User: The target is Fumarase D from Salmonella typhi.

Target sequence: MTKPTKDDELYREMCRVVGKVVLEMRDLGQEPKYIVIAGVLRTALANQRIQRSALEKQAMETVINALARS

Starting minibinder: NNSALVERVLPKKLAPEPKKVIDKYAKKDPKVFKELLDIIADAKSSEEGHRLLHDTFMKNPDMGDLKFYILMLTLLERVFDAAAAEAGGGAAHQ

Co-folded model of the target and the binder:
């Protein structure tokens, strides 16, 4: 098994972040909509009391930007 | 405003999982919870609603929780979806 690159780690973290939100939405009985996912991530990222790694912050920013592109 | 739509969209009897989250944060700070619901009722657009909810959550970081964010933003979108469905019938002659 090859060691993952930084780009692979970022992509996996992006999947983890989106997957967590989508699965939480499913557990709450809510249909996953991109505008809700983006808004939730944007608001969570801005909350400075929530401790996050630099990788997680970068992944969240990348997802938010991708969803905002339309 | 959307007060009647908020009441109609918000079910009388929530499923156990959403109810636990809603009840937790309504009890934790009832004033902020009411402010969030007022924003949803009063927002002029989905975009404005998102901005105002975001700003209110930033002023109140102790109300920050992933599940609670999901529920408030989903409620906002459900209200505007319902308003659009009603307006589609009435706005057809524009």
């Amino acid at each position: 098994m090859t060691k993952p690159t930084k780009d692979d780690e970022l992509y996996r973290e992006m999947c983890r972040v989106v997957g967590k939100v989508v699965l939480e939405m499913r557990d709450l009985g809510q249909e996953p909509k991109y505008i809700v996912i983006a808004g939730v991530l944007r608001t969570a990222l801005a909350n400075q009391r929530i401790q996050r790694s630099a990788l997680e912050k970068q992944a969240m920013e990348t997802v938010i930007n991708a969803l905002a592109r339309s | 405003n959307n007060s009647a739509l908020v009441e109609r969209v918000l079910p009388k009897k929530l499923a156990p999982e959403p109810k636990k989250v809603i009840d937790k944060y309504a009890k934790k700070d009832p004033k902020v919870f009411k402010e969030l619901l007022d924003i949803i009722a009063d927002a002029k657009s989905s975009e404005e609603g998102h901005r105002l909810l975001h700003d209110t959550f930033m002023k109140n970081p102790d109300m920050g929780d992933l599940k609670f964010y999901i529920l408030m933003l989903t409620l906002l979108e459900r209200v505007f979806d319902a308003a659009a469905a009603e307006a589609g019938g009435g706005a057809a002659h524009q």

All structures and outcomes here come from computation, with nothing measured in the lab.

The first binder mutant is Phe57Glu/Lys67His/Ile70Tyr. Phe57 rests on target Thr43, Lys67 on target Glu24 and Leu28, and Ile70 on those two plus Met25 and Val40. How does it fare?

Advisor: It ranks far below the parent, meaning the best design so far. No reliable binding pose emerges. Losing two nonpolar contact residues may be responsible, but the swaps cannot be judged separately.

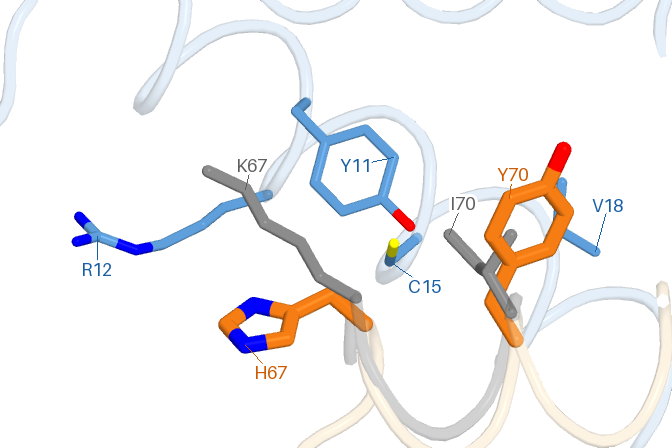
Ile70Tyr and Lys67His with target Tyr11, Arg12, Cys15 and Val18, showing old side chains in gray, new ones in orange and target residues in blue. These views use one predicted model apiece and draw its polar contacts as dashes; a bond that most other predictions lack is treated as absent in the text.

User: What about Asp81Glu? Binder Asp81 forms a salt bridge with target Lys33.

Advisor: The swap is predicted to be tolerated, with no real gain, so the parent stays. Glu81 keeps the bridge, and binder Glu77 also pairs with that lysine. Either length of acidic side chain seems to serve.

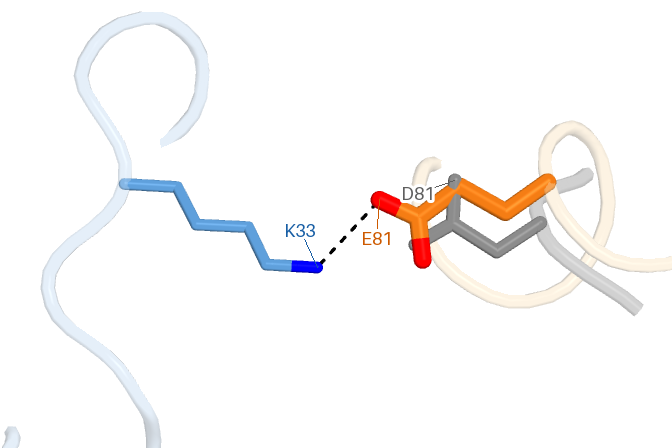
Asp81Glu beside target Lys33.

User: And Pro61Tyr/Leu71His/Arg78Tyr? Pro61 touches target Arg49, and its backbone hydrogen-bonds to target Asn47. Leu71 lies against target Leu28 and Gln30, and Arg78 hydrogen-bonds to that glutamine.

Advisor: Computed binding goes down, and the binder sits differently. His71 contacts and hydrogen-bonds to target Tyr34, while Tyr61 and Tyr78 only graze target Tyr11 and Glu31, respectively. These contacts apparently cannot replace the original ones.

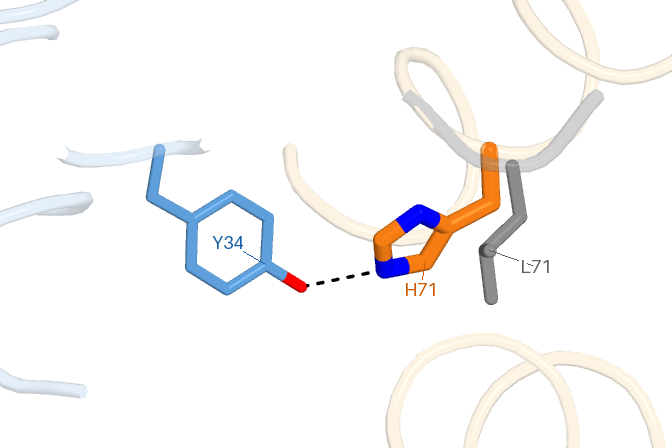
Leu71His beside target Tyr34.

User: Binder His54 leans on target Arg42 and hydrogen-bonds to target Thr43. What does His54Phe do?

Advisor: This mutant ranks lower. It adopts another pose, with Phe54 against target Arg12, Cys15 and Arg16. A phenyl ring cannot supply histidine's hydrogen bond, which may help hold the original placement.

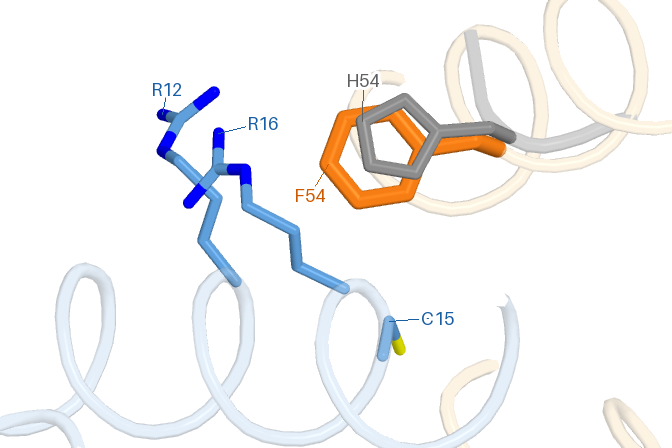
His54Phe with target Arg12, Cys15 and Arg16.

User: How about Gly64Ala/Leu66Glu? Gly64, in a binder loop, brushes target Asn47, and Leu66, in the following helix, contacts target Lys20, Glu24 and Val40.

Advisor: The pair is inferior by the score. Ala64 adds no contact, and Glu66 bridges to target Lys20 but lies near the like-charged target Glu24. Binder His50 and His54 lose their contacts with target Ile35, Arg42 and Thr43. Either charge repulsion or a less flexible loop could contribute.

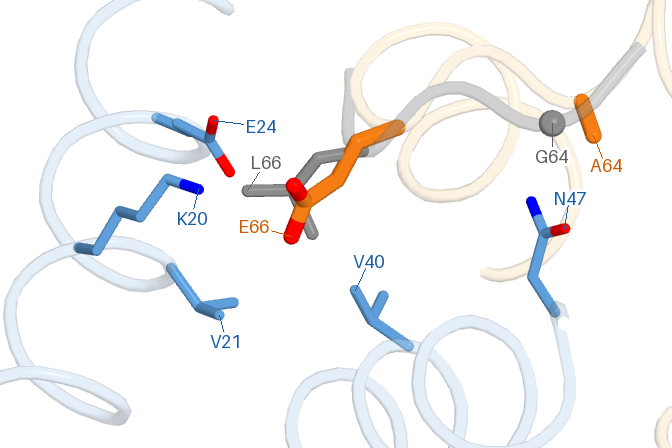
Leu66Glu and Gly64Ala with target Lys20, Glu24, Val40 and Asn47.

User: What happens with Leu71Ile, where the leucine meets target Leu28 and Gln30?

Advisor: Computed binding drops sharply, and the binder has no dependable placement. Isoleucine is just as nonpolar but branches closer to the backbone, so its shape may fit this helical site poorly.

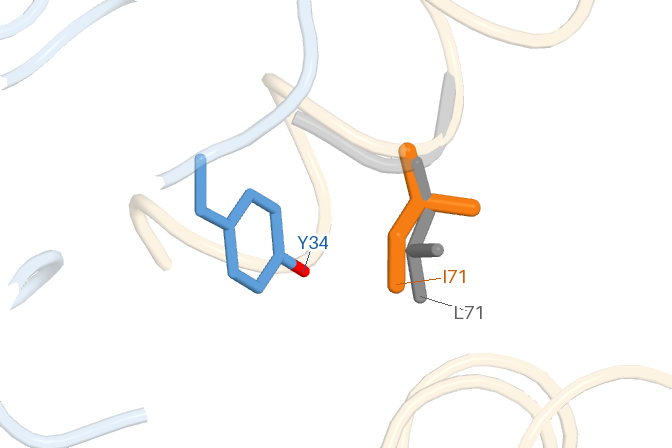
Leu71Ile beside target Tyr34.

User: Consider Ala26Lys/His50Glu/Arg78Lys. Ala26 has no consistent target contact, His50 rests on target Ile35, and Arg78 hydrogen-bonds to target Gln30.

Advisor: The combination is predicted to be very damaging, and its pose is uncertain. Glutamate would be a poor partner for the nonpolar target Ile35, though any of the three swaps could be involved.

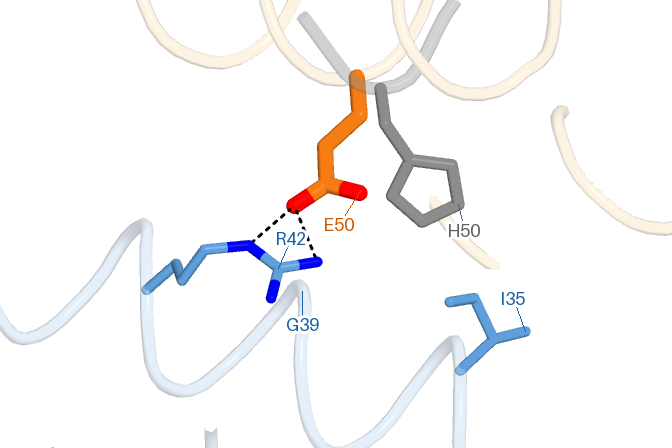
His50Glu with target Ile35, Gly39 and Arg42.

User: And Met58His/Ile70Leu? Met58 covers target Thr43, Ala46 and Asn47, while Ile70 sits among target Glu24, Met25, Leu28 and Val40.

Advisor: It ranks much lower, with no trustworthy model of the complex. Both swaps reshape side chains that fit against several neighbours, so disturbed packing is plausible at either site.

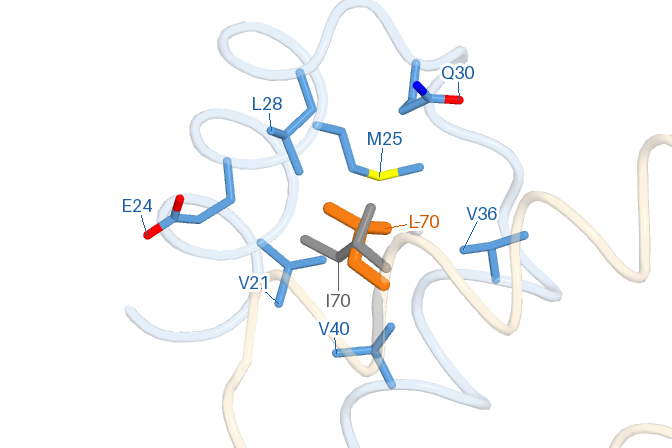
Ile70Leu among target Glu24, Met25, Leu28 and Val40.

User: Binder Leu73 lies over target Gly39 and Val40. How does Leu73Ile compare?

Advisor: It is far inferior by the score, and no convincing pose is found. Glycine leaves the target's helix backbone exposed, and leucine may reach that surface in a way its isomer cannot.

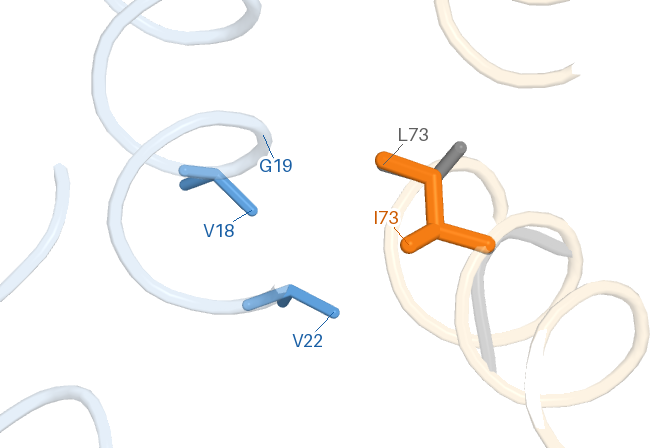
Leu73Ile with target Val18, Gly19 and Val22.

User: What of Leu66Pro/Arg78Lys? Leu66 touches target Lys20, Glu24 and Val40, and Arg78 bonds to target Gln30.

Advisor: Computed binding falls. Pro66 only skims target Glu24, and Lys78 hardly reaches target Gln30. Binder Pro61 and Tyr69 also lose their hydrogen bonds to target Asn47. Both mutated sites lose contact, so both may share the cost.

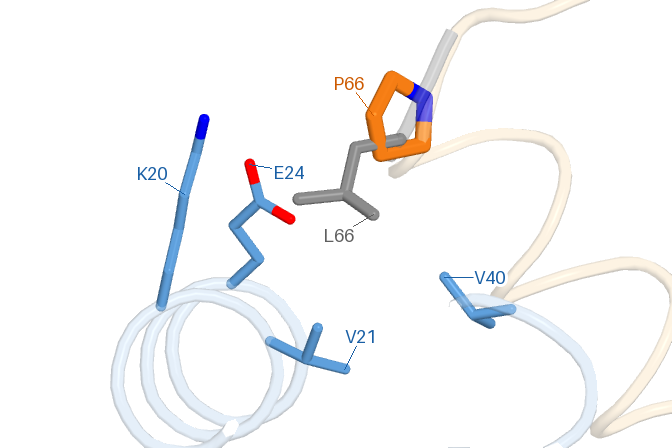
Leu66Pro with target Lys20, Val21, Glu24 and Val40.

User: Binder Glu17 makes glancing contact with target Asp27 and Leu28. What does Glu17Asn give?

Advisor: The mutant ranks far lower and cannot be placed with confidence. The light contacts of Glu17 do not explain so large an effect.

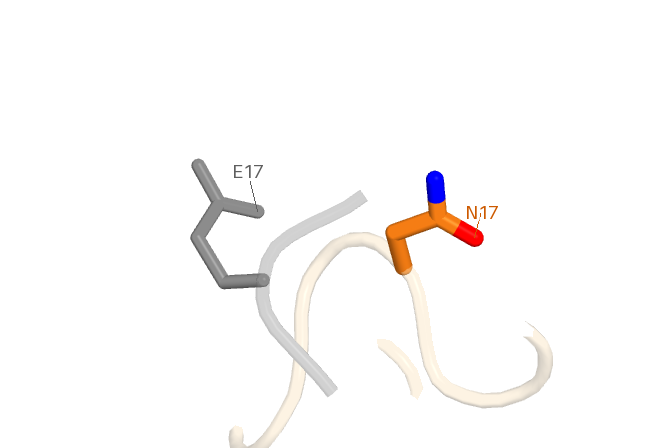
Glu17Asn, with no target residue near enough to be drawn.

User: How about Pro18Ala/Leu66Glu? Pro18, in the binder's second helix, touches target Leu28, and Leu66 contacts target Lys20, Glu24 and Val40.

Advisor: Computed binding goes up, and this becomes the parent. Ala18 still touches target Leu28, now joined by binder Ala15 and Glu17. Glu66 bridges to target Lys20 and lies against target Val40 and the like-charged Glu24. Removing proline may let the helix settle closer. Since Leu66Glu ranks lower when paired with Gly64Ala, its salt bridge does not guarantee a gain.

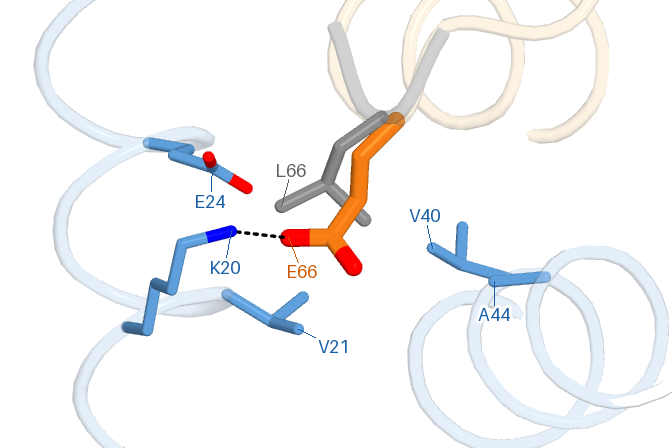
Leu66Glu with target Lys20, Val21, Glu24, Val40 and Ala44.

User: With binder Ala18 against target Leu28, what does Ala18Arg do?

Advisor: The ranking hardly moves, so alanine stays. Arg18 forms salt bridges with target Glu24 and Asp27, but binder Ala15 and Glu17 come off target Leu28. The new charge pairs and the lost packing may cancel.

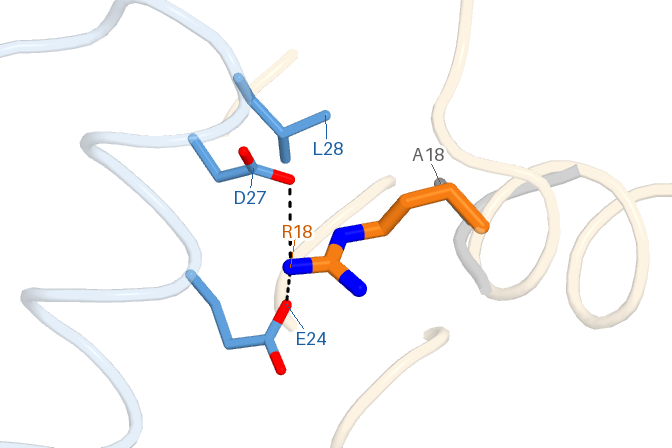
Ala18Arg with target Glu24, Asp27 and Leu28.

User: And Pro61His/Ile70Phe/Thr74His? Pro61 touches target Arg49, Ile70 meets target Glu24, Met25, Leu28 and Val40, and Thr74 rests on target Gln30.

Advisor: These swaps are predicted to be strongly damaging. His61 and His74 hydrogen-bond to target Arg49 and Gln30, respectively, and Phe70 spreads to target Gln30 and Val36. However, binder Ala15, Glu17 and Ala18 all leave target Leu28. The added bulk may displace them, so new contacts in one place can cost others nearby.

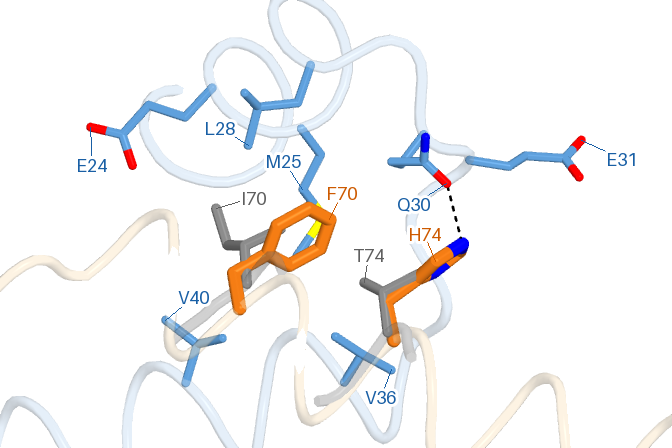
Ile70Phe and Thr74His with target Met25, Leu28, Gln30, Val36 and Val40.

User: Binder Tyr69 lies on target Val40, Thr43 and Ala44 and hydrogen-bonds to target Asn47. What about Tyr69Met?

Advisor: It ranks slightly higher and is carried forward. Met69 keeps contact with target Val40 and Thr43 without the hydrogen bond. Binder His54 gains packing against target Thr43, and binder Leu73 against target Val36. A slimmer, flexible side chain may let these neighbours fit more closely.

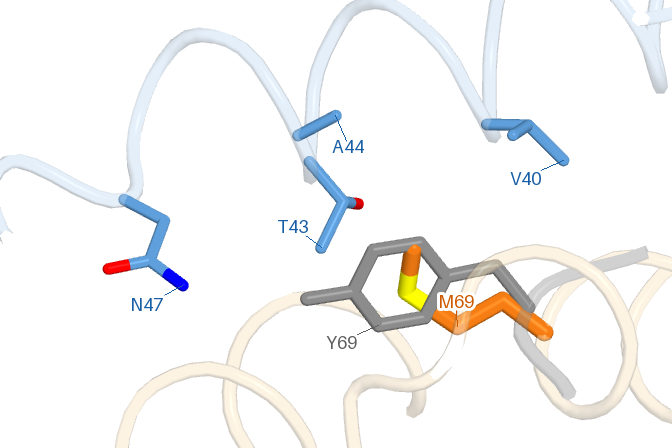
Tyr69Met with target Val40, Thr43, Ala44 and Asn47.

User: How does Ala15Thr/Arg78Lys fare? Ala15, in a loop, touches target Leu28, and Arg78 hydrogen-bonds to target Gln30.

Advisor: Computed binding is essentially unchanged, and the parent stays. Both contacts survive, and Thr15 adds a hydrogen bond to the backbone of target Asp27. Lost packing at binder Glu66 and Lys67 may offset it.

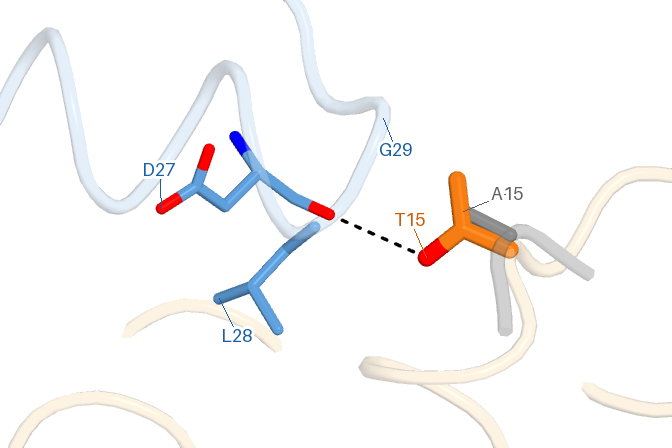
Ala15Thr with target Asp27, Leu28 and Gly29.

User: What about Leu71Tyr, at the leucine against target Leu28 and Gln30?

Advisor: It is slightly inferior by the score. Tyr71 keeps target Gln30 but loses target Leu28, as does binder Glu17. A new salt bridge from binder Lys67 to target Asp27 apparently does not compensate, which again suggests that leucine's shape suits this site.

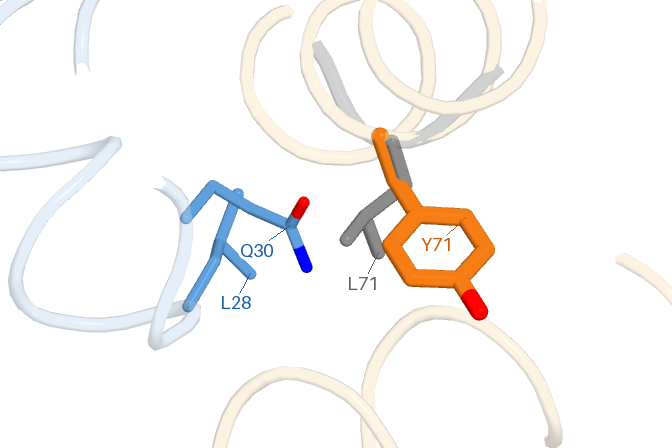
Leu71Tyr with target Leu28 and Gln30.

User: And Lys13Met/Glu17Asn/Asp81Glu? Lys13 has no stable target contact, Glu17 rests on target Leu28, and Asp81 pairs with target Lys33.

Advisor: The set is predicted to be slightly advantageous and becomes the parent. The Met13 backbone hydrogen-bonds to target Gln30, Asn17 bonds to the backbone of target Asp27, and Glu81 keeps the salt bridge, though binder Ala18 leaves target Leu28. The new hydrogen bonds may help, but no single swap can take the credit. Glu17Asn alone ranks far lower in the starting design, so its effect seems to depend on the surrounding sequence.

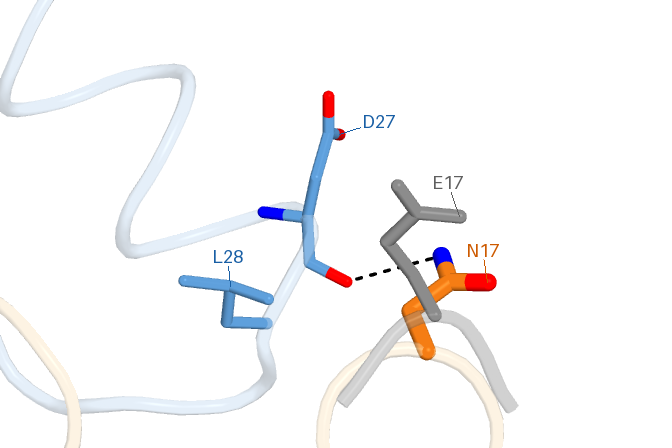
Glu17Asn with target Asp27 and Leu28.

User: Which design ranks highest overall?

Advisor: The one carrying Lys13Met/Glu17Asn/Pro18Ala/Leu66Glu/Tyr69Met/Asp81Glu, which ranks far above the start and has a confidently predicted interface.

Its sequence: NNSALVERVLPKMLAPNAKKVIDKYAKKDPKVFKELLDIIADAKSSEEGHRLLHDTFMKNPDMGDEKFMILMLTLLERVFEAAAAEAGGGAAHQ

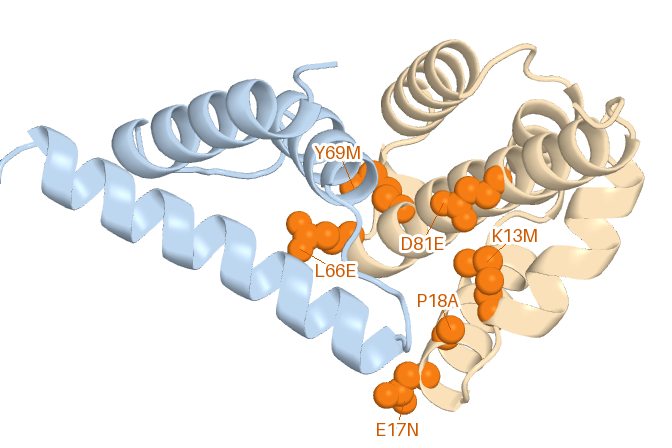
The whole final complex, with the target in pale blue, the binder in pale orange and side chains that differ from the start as orange spheres.

User: What does this target want from a binder?

Advisor: The predictions favor a closely fitted nonpolar helix face against target Met25, Leu28, Val36, Gly39 and Val40. Binder Ile70, Leu71 and Leu73 supply it, and methionine is slightly preferred to tyrosine at position 69, beside target Thr43 and Ala44. On the preceding binder helix, they favor keeping His54 for its hydrogen bond to target Thr43. Binder His50, Phe57 and Met58 add packing, although their individual importance is untested.

Around this core, the favored design places acidic side chains at binder positions 62, 66 and 81, opposite target Arg49, Lys20 and Lys33, respectively. It also has alanine at position 18, and hydrogen bonds from the Met13 backbone and Asn17 to target Gln30 and Asp27, features whose benefit appears only in combinations.

The predictions disfavor isoleucine at binder positions 71 and 73 and phenylalanine at 54. Every mutant replacing Ile70 also ranks far lower, though always with other swaps present. Extra salt bridges or hydrogen bonds tend to bring little predicted benefit when the surrounding packing is lost.